Interviewer: The target is a cytochrome c domain-containing protein from Acidobacteriota.

Target sequence: MVALAPALSGARAEEASVEHGKYLVEHVARCPECHTPRTESGELDRSRWMKGATLMALPIISPRDAYRKSPDLSSTSPLWSRWGEDGVERFLQTARNPRGNHADPPMPTYTLNAEDAQAIVAYLRTLP

Starting binder: SLTQEVVRLLNEVVKEPDPRRFRRKARERLRALRRLAREPDQFSQAMAEFARKQLERYRRRRAQ

Modelled complex:
């Protein structure tokens, strides 16, 4: 019997990493709260999952922030050419982009370890 | 969601025309946001920091 671990461990490790990334995105980091538009009923719009969204309006407090839009994080986002996978991973680990600028609230300051950051990136790259 | 609730609470303070009630509501919301900032998850912390900064900016503008 051929041992499944060596031949399948690469494919299973990648599949497990994607599943781990999905869990982190949805339940720990909660990226969709800000990166996915909402339907009229207020639920997250599954047809535009992680495509970027207009942030909740605060027009009386800060009119500029009322028009602020979160970036598209799906696999087709220009983010990947601008920062590269390594840049996004480092942003999730250090809260700093490749130019050295810190995450700007309401984007959280994530300080994830490399394995978790890689898992999140692996998941995001699967999103159409 | 937490985002929608925070925005709603801030807008209720900002719409208060009476200066005395405004100051009371603003203090109450700032205390609540400080409590939210002590939650262990980074999403709640970032939202609290963002909301607090926006409310403080508005208080300053309103005082001008």
């Amino acid at each position: 019997m051929v041992a499944l671990a060596p031949a399948l461990s690469g494919a299973r490790a990648e599949e497990a990493s994607v599943e781990h990334g999905k869990y982190l995105v949805e339940h720990v980091a909660r990226c969709p709260e800000c990166h996915t538009p909402r339907t009229e009923s207020g639920e997250l719009d599954r047809s535009r999952w992680m495509k970027g969204a207009t942030l909740m309006a605060l027009p009386i407090i800060s009119p500029r922030d009322a028009y602020r839009k979160s970036p598209d994080l799906s696999s087709t986002s220009p983010l990947w050419s601008r920062w590269g996978e390594d840049g996004v991973e480092r942003f999730l680990q250090t809260a700093r982009n490749p130019r050295g600028n810190h995450a700007d609230p309401p984007m959280p300051t994530y300080t994830l370890n490399a394995e978790d950051a890689q898992a999140i990136v692996a998941y995001l790259r699967t999103l159409p | 969601s937490l985002t929608q609730e925070v925005v709603r609470l801030l807008n209720e303070v900002v719409k208060e025309p009476d200066p005395r009630r405004f100051r009371r509501k603003a203090r109450e919301r700032l205390r609540a946001l400080r409590r939210l900032a002590r939650e262990p998850d980074q999403f709640s912390q970032a939202m609290a920091e963002f909301a607090r900064k926006q409310l403080e900016r508005y208080r300053r503008r309103r005082a001008q």

Designer: All structures and effects on binding here are computed estimates, and none has been tested experimentally.

Interviewer: What does Leu10Asp do in the binder's first helix?

Designer: It is expected to reduce affinity. Neither the starting design nor the mutant has a reliably modeled placement on the target, so contacts cannot explain why. The starting design remains the reference.

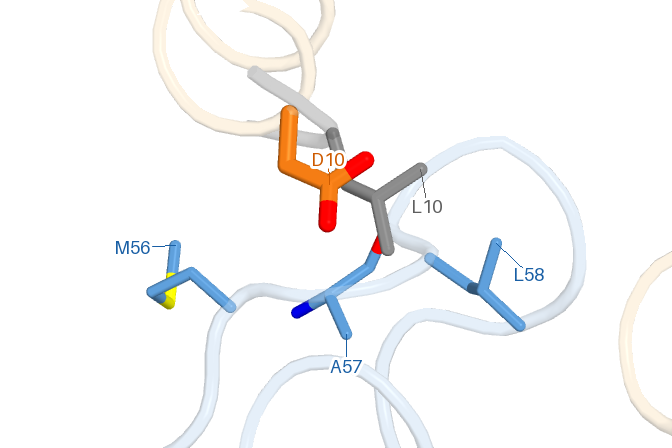
Leu10Asp near target Met56, Ala57 and Leu58, with the old binder overlaid on the new pose, the old side chain gray, the new one orange and target residues blue. Each close-up shows one of several predicted models, with close polar atoms joined by dashes; some don't hold up in repeat predictions, and the text doesn't count them.

Interviewer: And Arg61His, in the third helix?

Designer: Predicted binding is essentially unchanged. The histidine rests against target Ile61, whereas the arginine's placement was uncertain, but that contact brings no clear advantage. Arg61 stays.

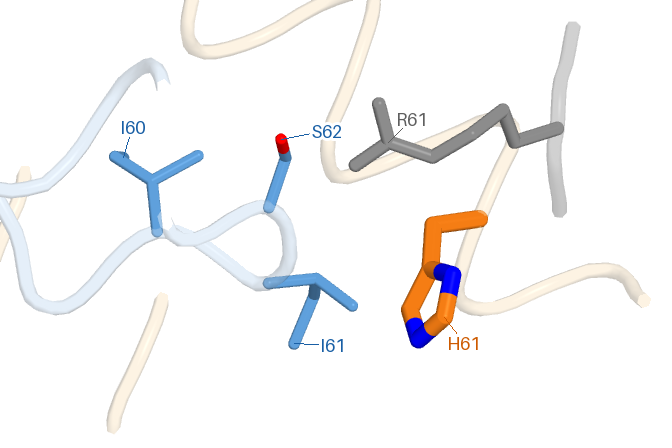
Arg61His beside target Ile60, Ile61 and Ser62.

Interviewer: What about Lys15Phe with Ser44Glu?

Designer: This mutant scores below the reference. It adds an aromatic ring to the first helix and a negative charge to the third, but with docking unresolved before and after, neither can be singled out.

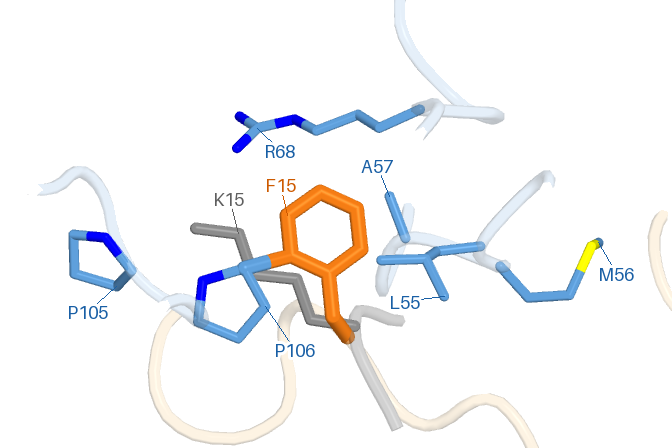
Lys15Phe near target Leu55, Met56, Ala57 and Arg68, with the old binder overlaid on the new pose.

Interviewer: How do Leu10Met, Gln42His and Phe50Tyr fare together?

Designer: They leave predicted affinity about where it was. Position 10 remains hydrophobic and position 50 aromatic, and the binder still finds no dependable orientation. None is kept.

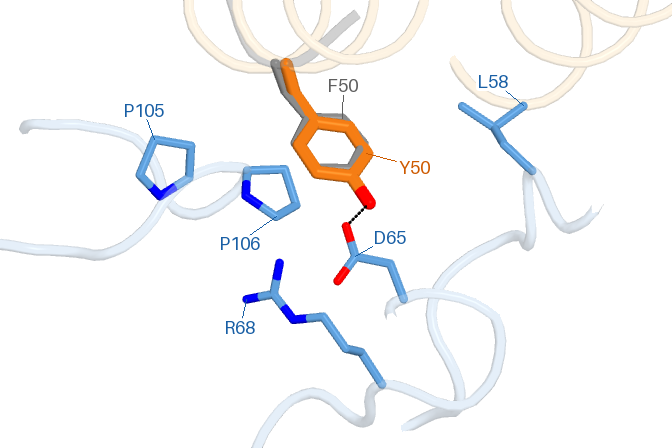
Phe50Tyr with target Leu58, Asp65, Arg68, Pro105 and Pro106.

Interviewer: What happens with Gln4Tyr, Val7Tyr and Ala46His?

Designer: Predicted binding is stronger, and this becomes the reference. A defined interface now appears. In the first helix, Tyr4 lies against target Arg38, Gly42 and Met56, and Tyr7 also meets Met56. In the third, His46 hydrogen-bonds to the backbone of target Pro106 and leans on Pro108.

Broad rings may cover these loops better than the smaller residues did, and contacts from two helices could fix the orientation. The three substitutions arrive together, so they share the credit.

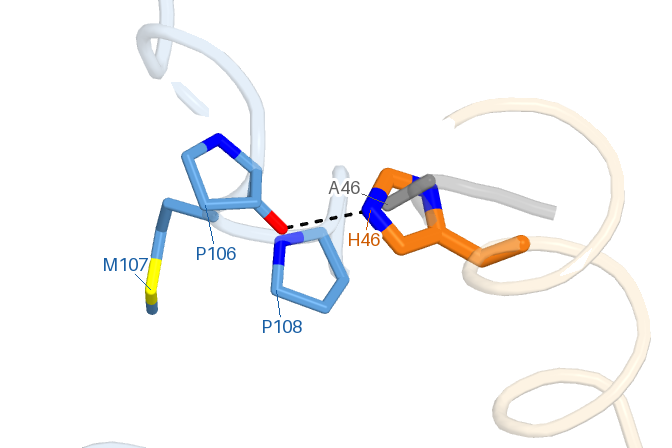
Ala46His beside target Pro106, Met107 and Pro108.

Interviewer: Staying in the third helix, what does Phe43Arg do?

Designer: It scores far below the reference. Phe43 sat against target Arg30 and Glu33, and with arginine the binder's placement becomes uncertain. Those charged neighbors might suggest a salt bridge, but their side chains also offer hydrocarbon surface for a ring to cover. Arginine probably loses that fit and may also repel Arg30.

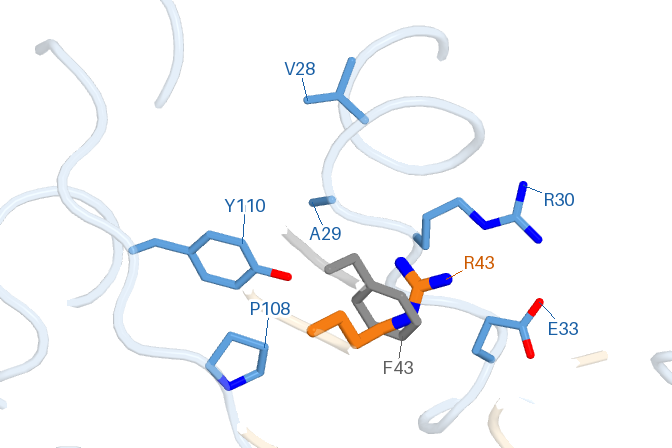
Phe43Arg among target Arg30, Glu33, Pro108 and Tyr110.

Interviewer: And Tyr4Arg with Leu10Ile?

Designer: The pair is expected to reduce affinity. Tyr4 covered target Arg38, Gly42 and Met56, while Leu10 touched target Leu58; the mutant has no well-defined pose. A positive charge beside Arg38 could be unfavorable, and isoleucine suits helices less well than leucine, but their effects cannot be separated.

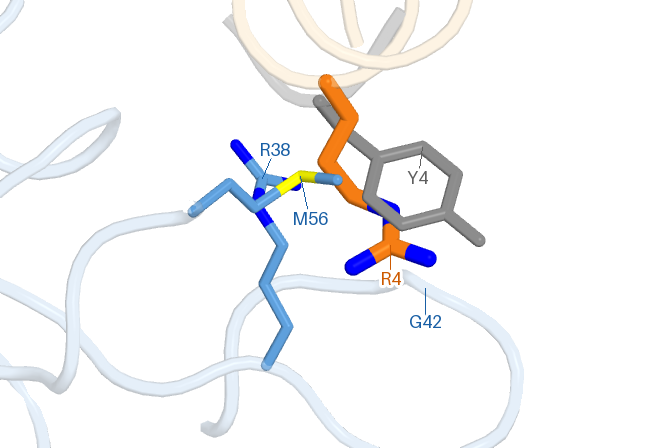
Tyr4Arg near target Arg38, Gly42 and Met56.

Interviewer: What about Ser1Asp, at the binder's amino terminus?

Designer: That is expected to enhance affinity, and it is carried forward. Ser1 hydrogen-bonded to target Glu33 and Arg38. Asp1 forms a salt bridge with Arg38, and binder Thr3 gains contact with Glu33, including a hydrogen bond from its own backbone. Asp1 also sits close to Glu33's negative charge, but the new interactions apparently outweigh the repulsion.

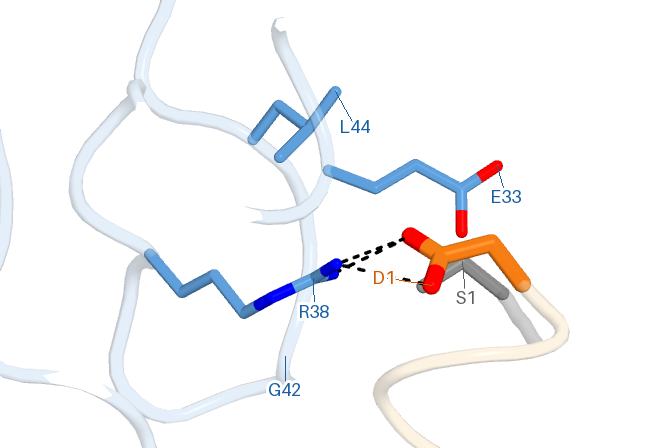
Ser1Asp with target Glu33, Arg38, Gly42 and Leu44.

Interviewer: How does the combination of Asp1Tyr, Leu10Trp and His46Val do?

Designer: Predicted binding is much weaker, and the docking is no longer reliable. Tyrosine cannot replace Asp1's salt bridge to target Arg38, nor can valine's side chain make His46's hydrogen bond to target Pro106. Tryptophan adds bulk where Leu10 had no consistent contact. Any of these could contribute.

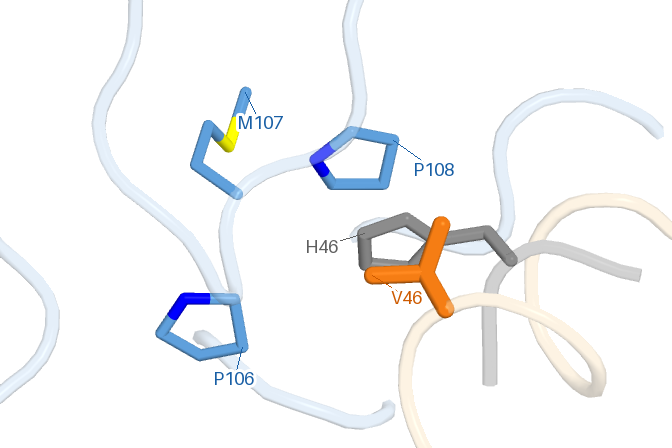
His46Val beside target Pro106, Met107 and Pro108.

Interviewer: And Asp1Lys with Leu55Met?

Designer: The mutant falls far below the reference in score. Lys1 pairs with target Glu43, but the bridge to Arg38 disappears, as do binder Thr3's hydrogen bonds to Glu33. In the third helix, Met55 loses Leu55's faint contact with target Ile61. The charge reversal looks the likelier cause, though it is not isolated. A new salt bridge need not compensate for a disrupted network.

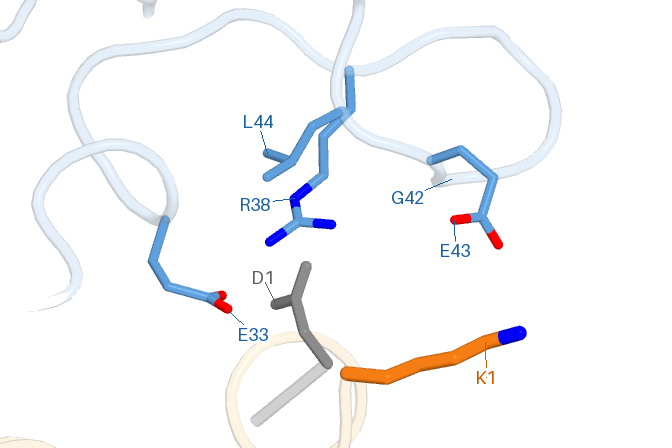
Asp1Lys with target Glu33, Arg38 and Glu43.

Interviewer: What comes of Val14Ala with Phe50Trp?

Designer: The mutant scores above the reference and replaces it. Val14 touched target Ile60, whereas Ala14 meets Pro59. Trp50 keeps phenylalanine's partners, target Pro105 and Pro106, and binder Asn11 gains a hydrogen bond to the backbone of target Met56.

Aromatic faces stack well with proline, so the larger ring may offer better coverage, while alanine may let the first helix settle closer. Either or both could be responsible.

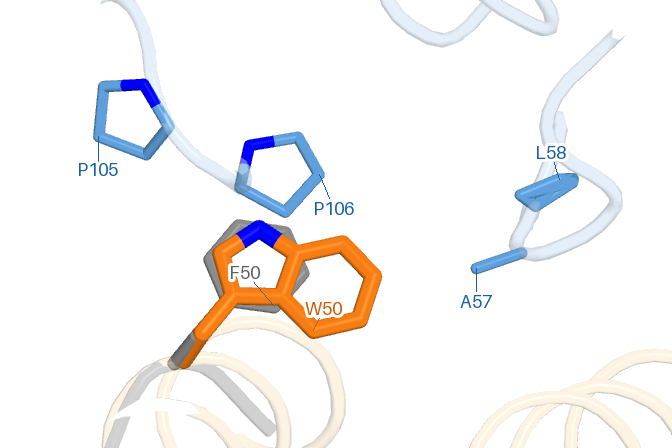
Phe50Trp with target Ala57, Leu58, Pro105 and Pro106.

Interviewer: What about Leu2Ala with Leu10Asp?

Designer: A large reduction in affinity is expected, and the pose becomes uncertain. Leu2 only grazed target Arg30 and Glu33, and Leu10 had no persistent target partner, so lost contacts explain little. Aspartate is a poor helix former and costly to bury, so it might disturb the binder's own fold.

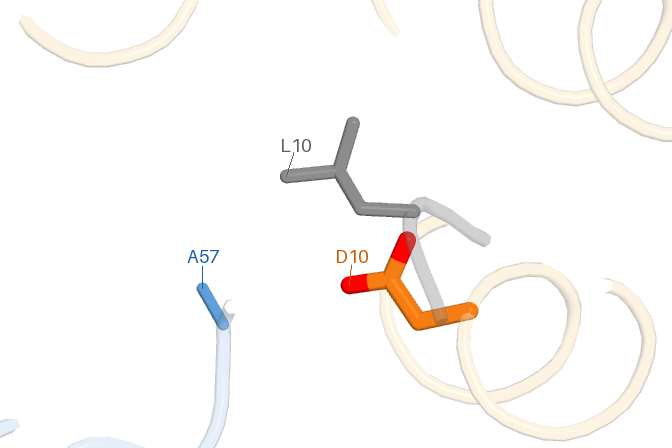
Leu10Asp near target Ala57, with the mutant overlaid on the earlier design's pose.

Interviewer: And Leu2Ala with Arg29Asn and Lys53Glu?

Designer: Here predicted binding is stronger, and all three join the reference. Ala2 brushes target Arg30 and Glu33 as leucine did. Positions 29 and 53, in the second and third helices, make no lasting target contact before or after. Elsewhere, binder Ala14 and Lys15 gain contact with target Leu58.

The effect seems indirect, perhaps through a small shift or the lower positive charge. Since Ala2 is tolerated here, Asp10 is the likelier culprit in the previous mutant.

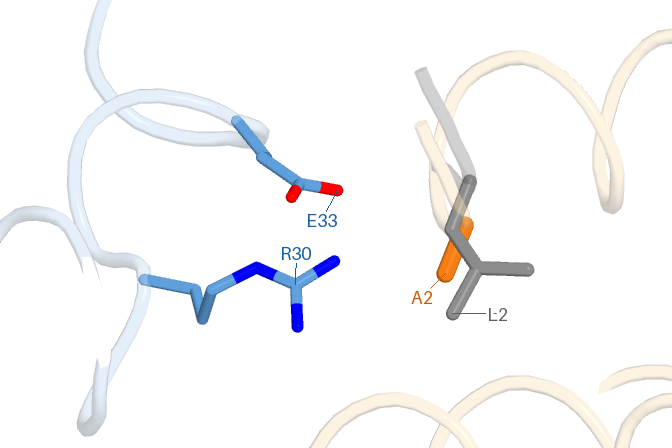
Leu2Ala beside target Arg30 and Glu33.

Interviewer: What do Ala2Leu, Tyr7Val and Phe43Leu do together?

Designer: They score far below the reference, and no trustworthy placement remains. Tyr7 lay against target Met56 and Ala57, and Phe43 against Arg30, Glu33 and Pro108. Position 2 was only marginally involved, and leucine there was compatible with earlier references. That points toward the lost rings, whose flat surfaces smaller aliphatic side chains may not replace.

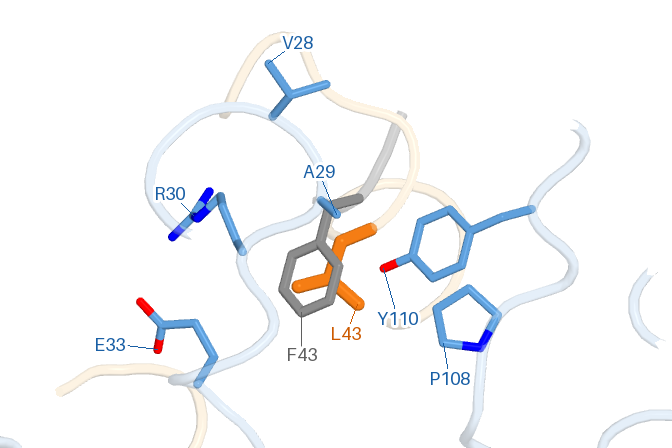
Phe43Leu among target Arg30, Glu33, Pro108 and Tyr110.

Interviewer: How about Asn11Trp, His46Tyr and Trp50Thr?

Designer: Predicted binding weakens sharply, with the docking again unresolved. Asn11 hydrogen-bonded to the backbone of target Met56 and Leu58, His46 bonded to that of Pro106, and Trp50 covered Pro105 and Pro106. The larger residues at 11 and 46 probably cannot reproduce that bonding geometry, and threonine offers little surface to the prolines. Their individual costs are unknown.

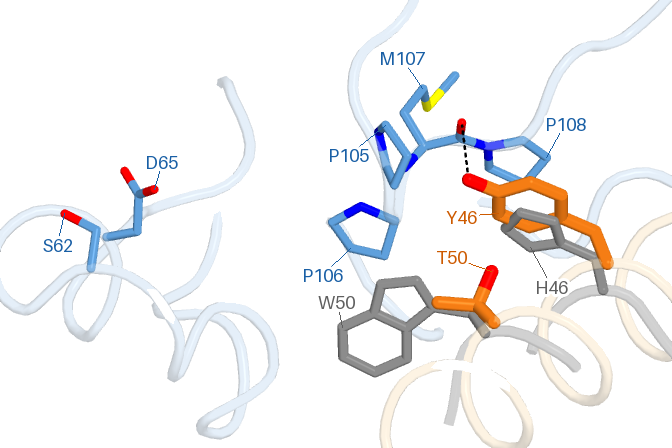
His46Tyr and Trp50Thr near target Pro105, Pro106, Met107 and Pro108.

Interviewer: And Leu10Asp with Pro19Asp?

Designer: This pair is expected to reduce affinity greatly, and its placement is unreliable. Leu10 only skimmed target Ile61, and Pro19, in the second helix, had no regular target contact. Damage to the binder's fold is plausible. Pro19Asp may contribute, but every mutant carrying Asp10 scores below its reference.

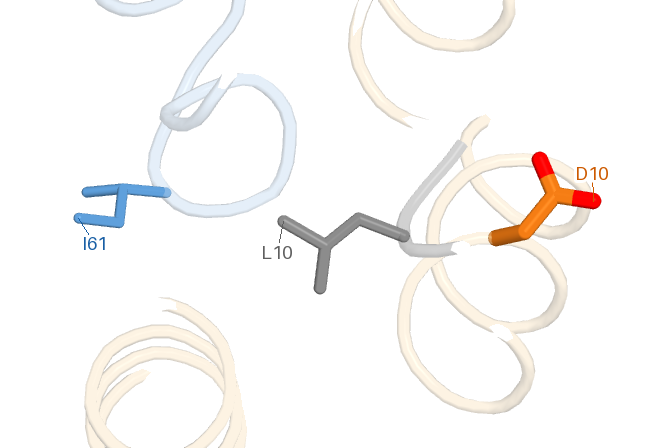
Leu10Asp near target Ile61.

Interviewer: Which design comes out best overall?

Designer: The one combining Ser1Asp, Leu2Ala, Gln4Tyr, Val7Tyr, Val14Ala, Arg29Asn, Ala46His, Phe50Trp and Lys53Glu. It scores far above the starting design, and its interface is modeled with confidence.

Final binder: DATYEVYRLLNEVAKEPDPRRFRRKARENLRALRRLAREPDQFSQHMAEWAREQLERYRRRRAQ

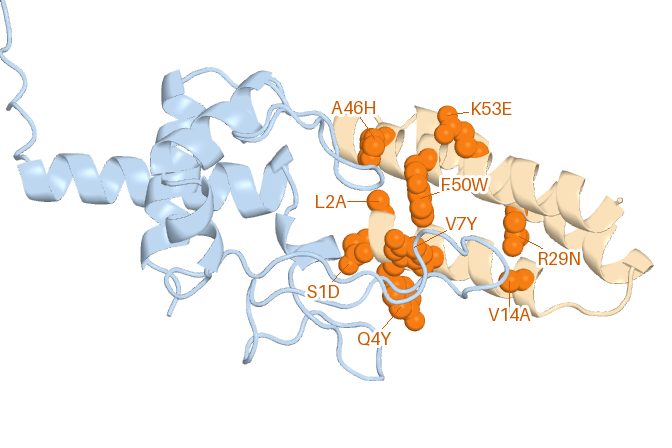
The final complex, with the target pale blue, the binder pale orange and side chains that differ from the start as orange spheres.

Interviewer: What does this target want from a binder?

Designer: The predictions favor aromatic coverage of its loops, secured by well-placed polar groups. At the binder's amino terminus, they favor acidic Asp1 facing target Arg38, with Thr3 hydrogen-bonding to Glu33. Along the first helix, Tyr4 covers target Arg38 and Gly42, and Tyr7 covers Met56 and Ala57. Asn11's compact amide bonds to the target backbone at Met56 and Leu58, while small Ala14 and Lys15 contact Leu58.

In the third helix, they favor phenylalanine at 43 against target Arg30, Glu33 and Pro108, histidine at 46 bonding to Pro106's backbone, and a large ring at 50 over Pro105 and Pro106. Further modeled contacts come from binder Asp41, paired with target Arg30; Met47, against Pro106; Tyr58, against Ile60 and Ile61; and Arg61, bonded to Ile60's backbone.

The predictions argue against arginine at 43 and aspartate at 10, where leucine seems useful despite little target contact. More tentatively, because these changes came in combinations, they disfavor positive charge at 1 or 4, losing the rings at 7, 43 or 50, and replacing the hydrogen-bonding side chains at 11 and 46.